Mutating a minibinder against GlcG protein

Our target is GlcG protein: MKTLSFFFGASILALASSSAFAATHQQLDNAQALQVISSVKASLAAQKSFGCVAVVDVSGTLLAFERLDGAPLGCVDASIGKARTSALYRAPSVKFMERLQKGENTVLEIPHAVALGGGYPLTLNGEVVGAVGVSTPVQALDNQASETAAQALK

Our starting binder is: MSLRERAVEAVIETFGLSPELAELVRRDAERFEEQYRAEGLSDDMRAFTAFLALAFLEQHGIDIPRRRYLRLAQ

Here is the predicted structure of the unmutated complex.
Amino acid sequence: MKTLSFFFGASILALASSSAFAATHQQLDNAQALQVISSVKASLAAQKSFGCVAVVDVSGTLLAFERLDGAPLGCVDASIGKARTSALYRAPSVKFMERLQKGENTVLEIPHAVALGGGYPLTLNGEVVGAVGVSTPVQALDNQASETAAQALK
Amino acid sequence: MSLRERAVEAVIETFGLSPELAELVRRDAERFEEQYRAEGLSDDMRAFTAFLALAFLEQHGIDIPRRRYLRLAQ
């Protein structure tokens, strides 16, 4: 008579999944940037206007850009600068123009800020993920088109 | 001289604009002033001159160094 020894070694190897999750910041992708540009172009076409459209990430780095035929000569740098202002300072660039209009000339010293309207923050799920900048011959259109495009982003 | 006229002449002189560019700035200055004054709360000569320089850079591509904006705004 031999005793039965049951050794089922259930080695529960708890593989510590080393979580490769770095905390990832919400990011604007290229398709979303192009959709923002498309929204701006629709607003410009409705007003029979032309311009530059820039989309930047949260650091103010360019993601997408379009220059329409007939756009103002300085609109490339202007649209990018407006977008960068709104990305870095999380505000419509018109707020900087309003400070200048009130006589706060020191607004011109703010690093990378452009005191012209036409920049607007882009948000996803309540988080600023970038900005759009619009430069046309008409300041009111720049403000309206950038805001409308930002509000259309979902 | 009006605020617009003083600001236009300050820009032309500061940047040494050619006669053709100077005429362009004088022609467009009324539109730029109107766009500025649509929100306008200040008749500050320095603030309007700085805005005019920014608007002219945007529309006509004349590069205005940031320090020159401050000198115009004084």

Nothing here is measured in a lab: the structures and the effect of each change are computer predictions.

We begin with L54Q/E58Q/R68E. On the binder's third helix, Leu54 rests against target Leu116, while Glu58 forms a salt bridge with target Lys82 and a hydrogen bond to Ser135. Binder Arg68 has no steady partner. The variant ranks far worse than its parent, the best design so far, and cannot be placed reliably on the target. Losing a hydrophobic contact and a charge pair together is a plausible cause.

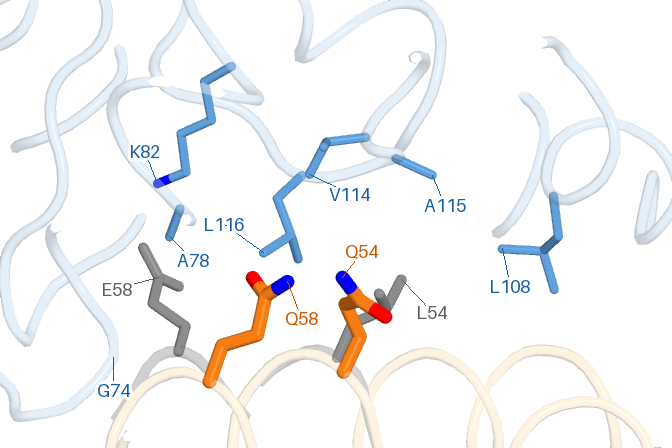
E58Q and L54Q on the parent's pose near target Lys82 and Leu116, with old side chains gray, new ones orange and target residues blue. The close-ups each come from a single predicted structure, whose polar contacts are dashed; the description keeps to bonds found in a majority of the models.

Now take E39D/L70A. Glu39, on helix 2, grazes target Gln101, and Leu70, on helix 4, lies against target Leu108 and Glu109. Predicted affinity is lower. Neither replacement holds a steady contact, so the shorter side chains may simply lack the reach.

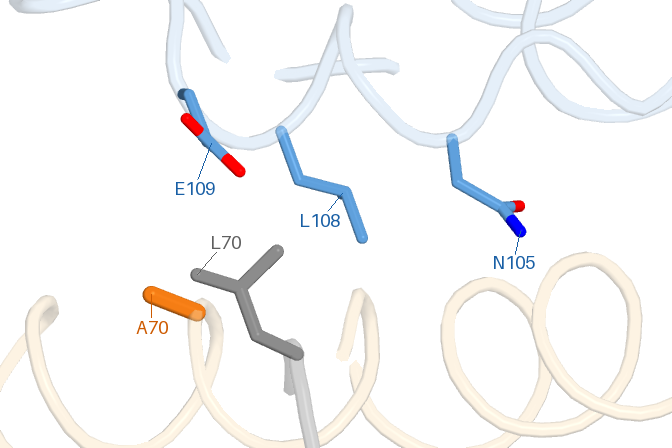
L70A beside target Leu108 and Glu109.

In D44S/A47G/Y69L, we change a loop aspartate that brushes target Asn105, a helix 3 alanine on target Leu100, and a helix 4 tyrosine on target Leu108. This ranks worse. Leu69 keeps the tyrosine's partner, but Gly47 hardly reaches the target. Glycine removes a packing methyl group and tends to loosen helices, which could account for the drop.

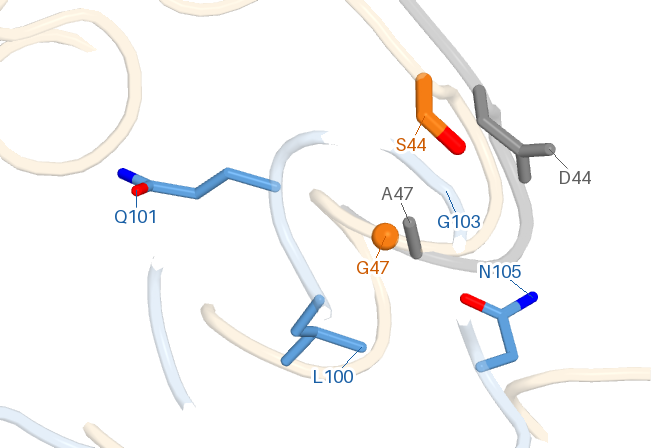
A47G and D44S near target Leu100, Gln101 and Asn105.

What about R31Y/H60F? Arg31, on helix 2, hydrogen-bonds to the backbone of target Pro137, and His60, on helix 3, skims target Leu73. The pair is predicted to weaken binding. Tyr31 preserves the hydrogen bond and Phe60 stays marginal, but binder Gln35 and Ser42 each lose a bond to the target backbone. The cost may be indirect.

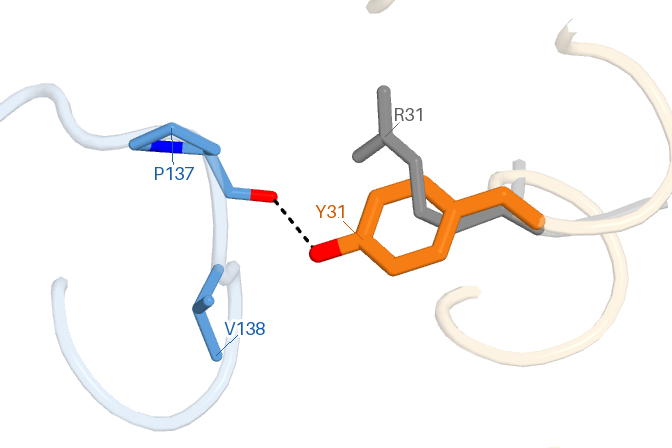
R31Y beside target Pro137 and Val138.

L41F/D44N takes us to the loop between helices 2 and 3, where Leu41 only just reaches target Gln101 and Asp44 brushes target Asn105. Predicted affinity is far higher, and this becomes the parent. Phe41 settles against target Gln101, while Asn44 makes only light contact. Elsewhere, binder Phe51 and Glu58 pick up target Gln139, and binder Ala73 meets target Glu109. The broad ring may seat the loop better, or removing a charge may help; we cannot separate the two.

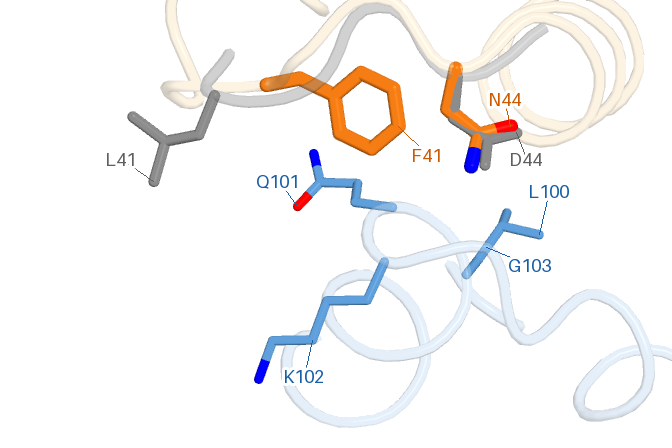
L41F and D44N near target Gln101 and Gly103, with the old binder laid onto the new pose.

From this parent comes R46T/E58L, both on helix 3. Arg46 leans on target Asn105, and Glu58 pairs with target Lys82 while hydrogen-bonding to Ser135 and Gln139. The variant ranks far worse, with no dependable bound structure. Leucine can make none of those polar side-chain interactions, a likely reason, although the threonine may contribute.

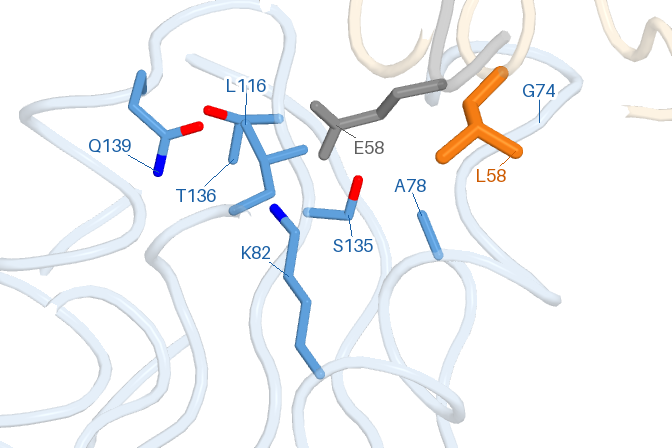
E58L among target Lys82, Ser135 and Gln139.

Consider Q35E/E39F/A47G. Gln35, on helix 2, hydrogen-bonds to the target backbone at Pro137 and Gln139. In this parent, Glu39 touches target Met97, and Ala47 touches target Gln101. Predicted affinity is much lower, even though Phe39 spreads across target Val94, Met97, Gln139, Ala140 and Asn143. Glu35 loses the bond to target Pro137, probably because a carboxylate has no hydrogen to offer a backbone carbonyl, and Gly47 gives up most of its packing. Those losses may outweigh the added surface.

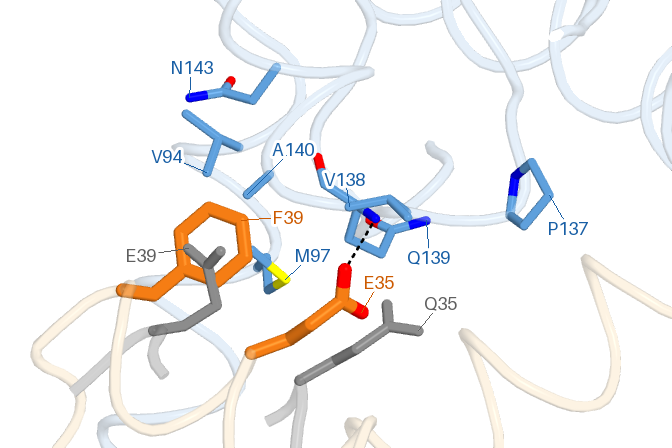
E39F and Q35E near target Met97, Pro137 and Gln139.

L54V/E58D shortens two side chains while keeping their character. Leu54 nestles among target Leu108, Ala115 and Leu116, and Glu58 reaches target Lys82. The change is predicted to weaken binding sharply, and the binder's placement becomes uncertain. This suggests that length matters at one or both positions, beyond hydrophobicity or charge.

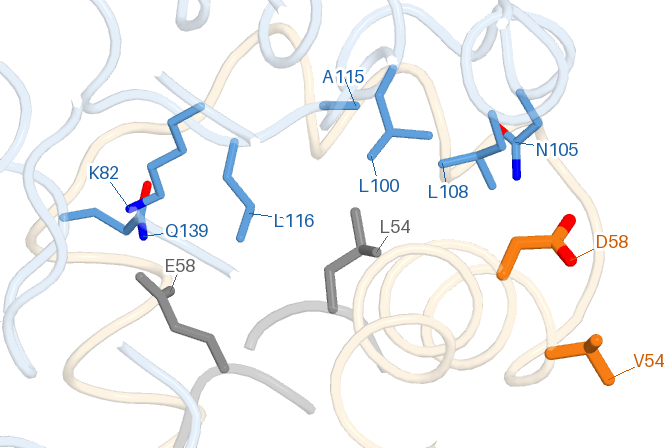
E58D and L54V on the parent's pose near target Lys82, Ala115 and Leu116.

With R46L/F51L/G61Y, we replace the arginine on target Asn105, a helix 3 ring on target Met97, Leu116 and Gln139, and a loop glycine grazing target Leu73. It ranks far worse. Leu46 scarcely makes contact, and Leu51 shifts from target Leu116 toward Leu100. Tyr61 meets target Leu73, but binder Glu58 and Gln59 lose their backbone bonds to target Gly74 and Leu73. Either the missing ring or a disturbed loop could be responsible.

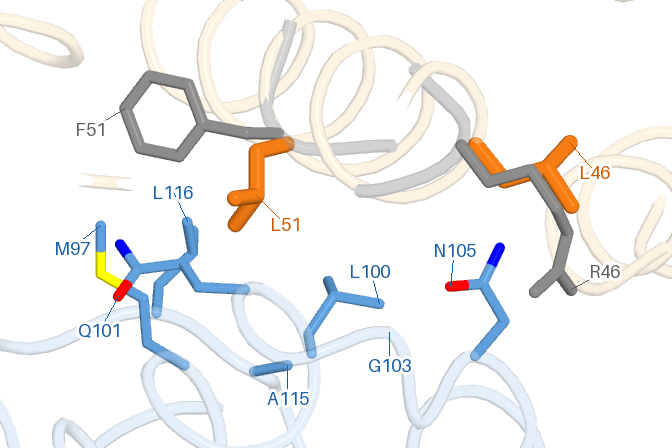
F51L and R46L near target Met97, Asn105 and Leu116.

Next is Y36F/N44L/L72I. Tyr36, on helix 2, and Asn44 both skim target Gln101. Leu72, on helix 4, sits on target Leu108 and bonds through its backbone to target Asn105. Predicted affinity is far lower, and no trustworthy complex emerges. Losing polar groups near target Gln101 might matter, but such light contacts do not explain so large a drop.

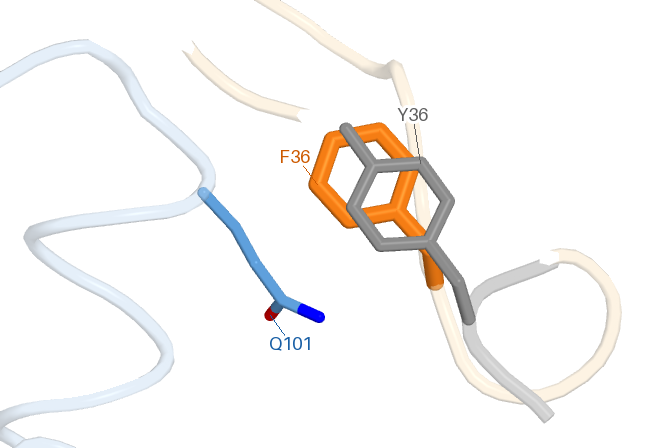
Y36F beside target Gln101.

A47Q/A73S changes two alanines, the first against target Gln101 and the second, on helix 4, against target Glu109. The variant ranks far worse, leaving its position on the target unresolved. Glutamine may be too bulky where Ala47 fits, though we cannot rule out the serine.

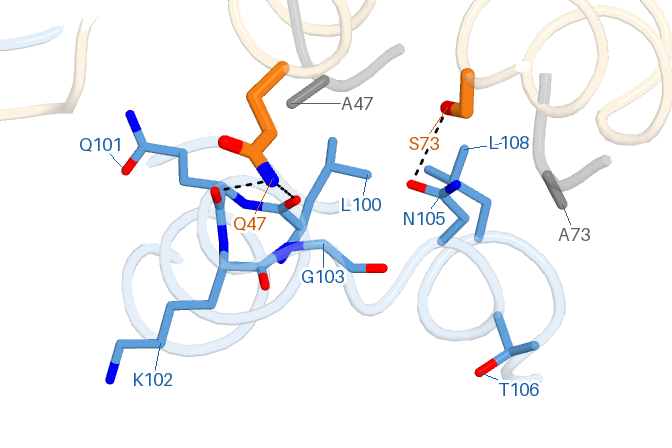
A47Q and A73S near target Leu100, Gln101 and Leu108.

In A50W/L54Q/L72D, all the original residues touch target leucines: Ala50, on helix 3, meets target Leu100, while binder Leu54 and Leu72 share target Leu108. These mutations are predicted to weaken binding greatly. There is no reliable structure to inspect, but crowding by tryptophan and polar groups on a hydrophobic patch are both reasonable suspects.

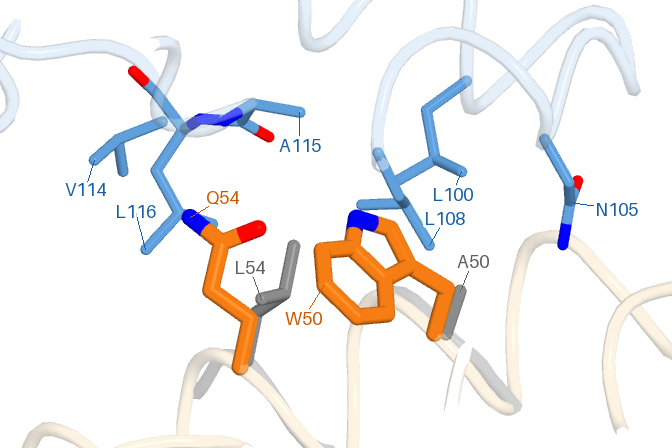
L54Q and A50W on the parent's pose near target Leu100, Leu108 and Leu116.

Now look at F51Y/A55R/L70R. Phe51 lies on target Met97, Leu116 and Gln139; Ala55, a turn further along binder helix 3, has no steady partner; and Leu70 touches target Glu109. This ranks better and becomes the parent. Tyr51 keeps a ring on target Met97 and Leu116. Arg55 lies along target Leu116 and hydrogen-bonds to the backbone of target Pro137, while Arg70 holds no steady contact. The long reach and donor tip of Arg55 offer a likely explanation, though that mutation is not tested alone.

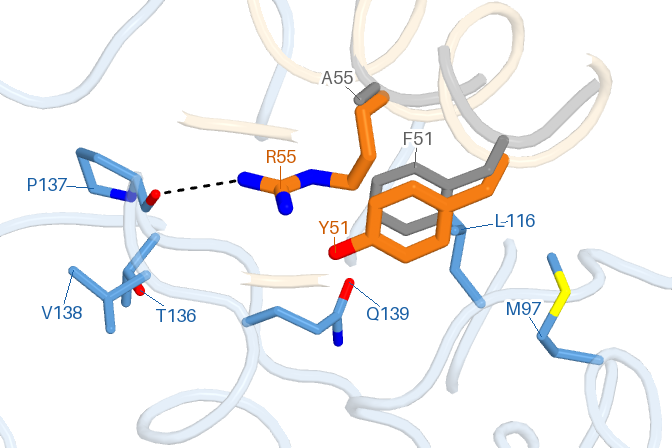
F51Y and A55R near target Met97, Leu116 and Pro137.

We move to E39T/Q59T/L72M. Glu39 now rests on target Gln139 and hydrogen-bonds to Asn143. Gln59, on binder helix 3, bonds to the backbone of target Thr136, and Leu72 grazes target Leu108. Predicted affinity is much lower. Thr39 touches target Met97 instead, Thr59 hardly engages, and binder Phe41 and Asn44 lose their hold on target Gln101. Threonine may be too short to make either hydrogen bond.

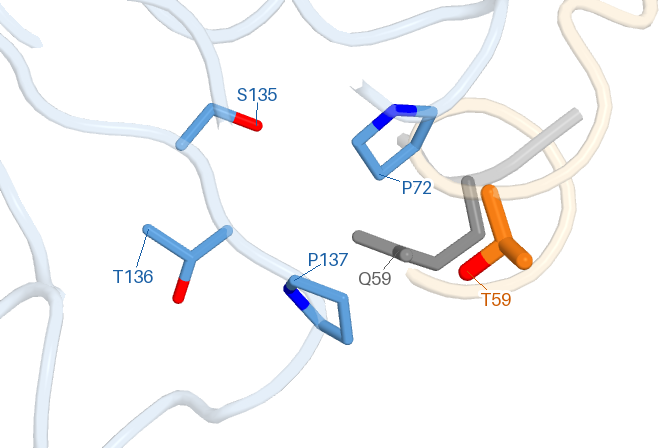
Q59T near target Pro72 and Thr136.

E20Y/Q35E alters helix 2, where Glu20 has no steady target contact and Gln35 bonds to the target backbone at Pro137 and Gln139. The result ranks worse. Tyr20 finds no partner, and Glu35 lies against target Gln139 without either bond, while binder Glu39 loses its contacts nearby. Again we can suspect the loss of the amide donor at position 35.

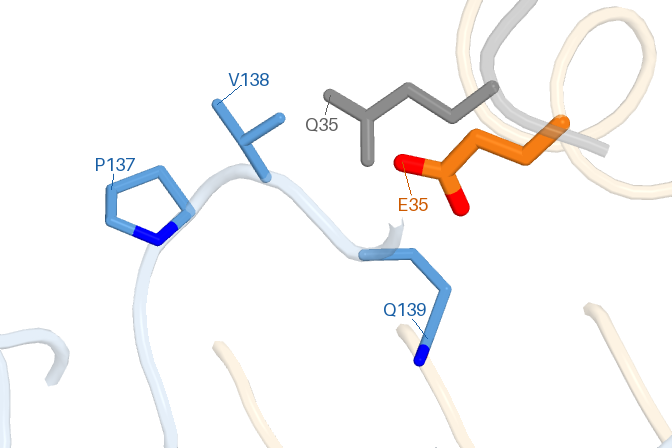
Q35E beside target Pro137, Val138 and Gln139.

E39Y/N44D/R55Y replaces residues that hydrogen-bond, respectively, to target Asn143 and the target backbone at Gln101 and Pro137. It is predicted to weaken binding substantially. Tyr39 finds the backbone of target Ala140, but Asp44 and Tyr55 are left with glancing contacts. The lost backbone bonds probably cost more than the new one returns.

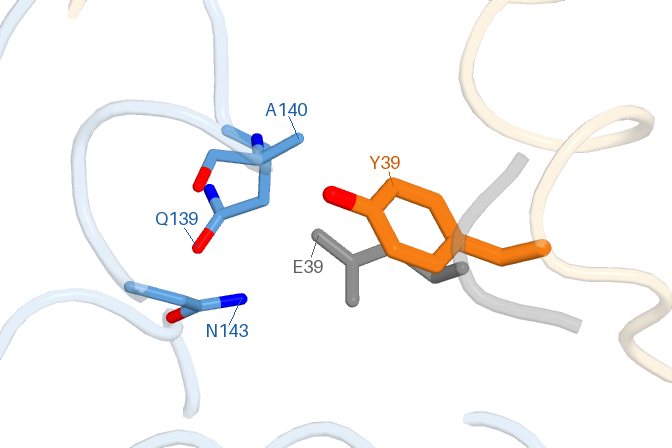
E39Y near target Gln139, Ala140 and Asn143.

How about Y36L/R46N/L54W? In the parent, Tyr36 hydrogen-bonds to target Gln101, Arg46 leans on target Asn105, and Leu54 fits against target Ala115 and Leu116. The variant ranks far worse. Trp54 extends to target Leu108 and Val114, and Asn46 keeps its partner, but Leu36 cannot make the hydrogen bond and binder Ala73 leaves target Glu109. The large ring may disturb the fit, or the missing bond may dominate.

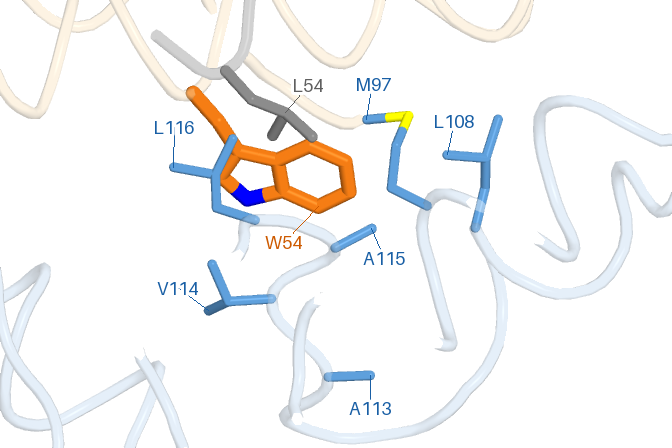
L54W among target Leu108, Val114, Ala115 and Leu116.

R46K/E58S/A73S changes the arginine on target Asn105, the glutamate paired with target Lys82, and the alanine on target Leu108 and Glu109. Predicted affinity is far lower, without a credible bound arrangement. Serine is short and uncharged, so loss of the salt bridge is a likely cause, consistent with the other replacements of binder Glu58.

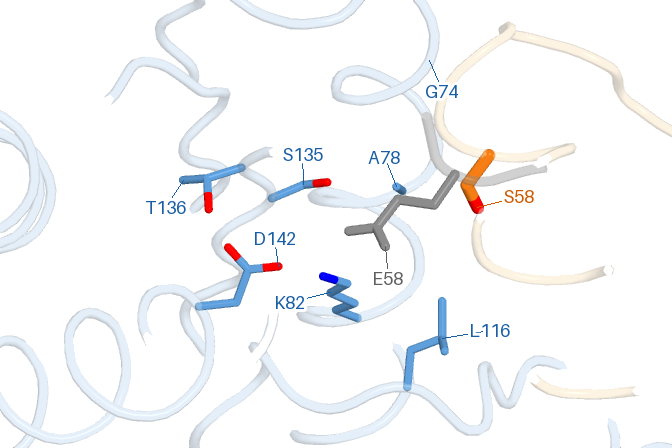
E58S near target Lys82, Ser135 and Asp142.

In R31K/E39K/L54V, the original Arg31 bonds to the backbone of target Pro137, Glu39 bonds to target Asn143, and Leu54 touches target Ala115 and Leu116. This ranks far worse, and where it would sit is unclear. Valine is shorter than leucine and less suited to helices, which may matter, but so may either lysine.

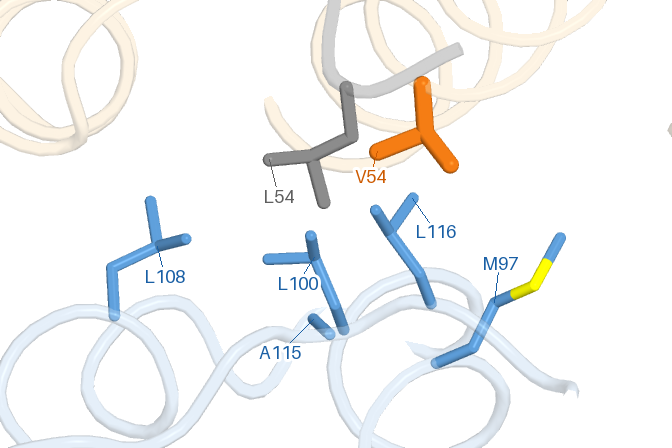
L54V near target Leu108, Ala115 and Leu116.

The best design overall carries L41F/D44N/F51Y/A55R/L70R and ranks far better than the start. Its sequence is: MSLRERAVEAVIETFGLSPELAELVRRDAERFEEQYRAEGFSDNMRAFTAYLALRFLEQHGIDIPRRRYRRLAQ

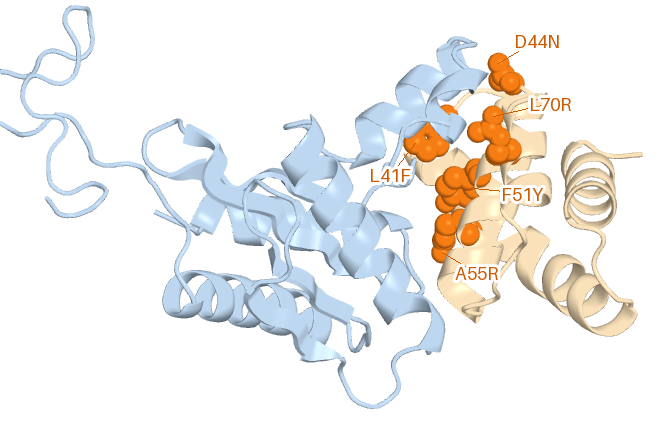
The whole final complex, with the target pale blue, the binder pale orange and side chains that differ from the start as orange spheres.

So what does GlcG want? Because the mutations come in groups, each preference is an inference. The predictions most consistently favor two residues on binder helix 3: Glu58, reaching target Lys82 and Ser135, and Leu54, fitting target Ala115 and Leu116. Every variant that replaces either ranks far worse. Around them, the predictions favor alanines at binder positions 47, 50 and 73, an aromatic ring at 51 against target Met97 and Leu116, and Arg46 against target Asn105.

They also favor long hydrogen-bond donors, binder Arg31, Gln35, Arg55 and Gln59, facing the target backbone from Thr136 to Gln139, with binder Glu39 reaching target Asn143. Around target Gln101, they favor the rings of binder Tyr36 and Phe41 and the neutral amide of Asn44.

On the same computed evidence, avoid shortening or neutralizing binder Glu58, changing the size or polarity of Leu54, putting an acid at 35, or using glycine or glutamine at 47. And be wary of bulk that adds contact while existing hydrogen bonds are lost, a trade that repeatedly accompanies lower predicted affinity.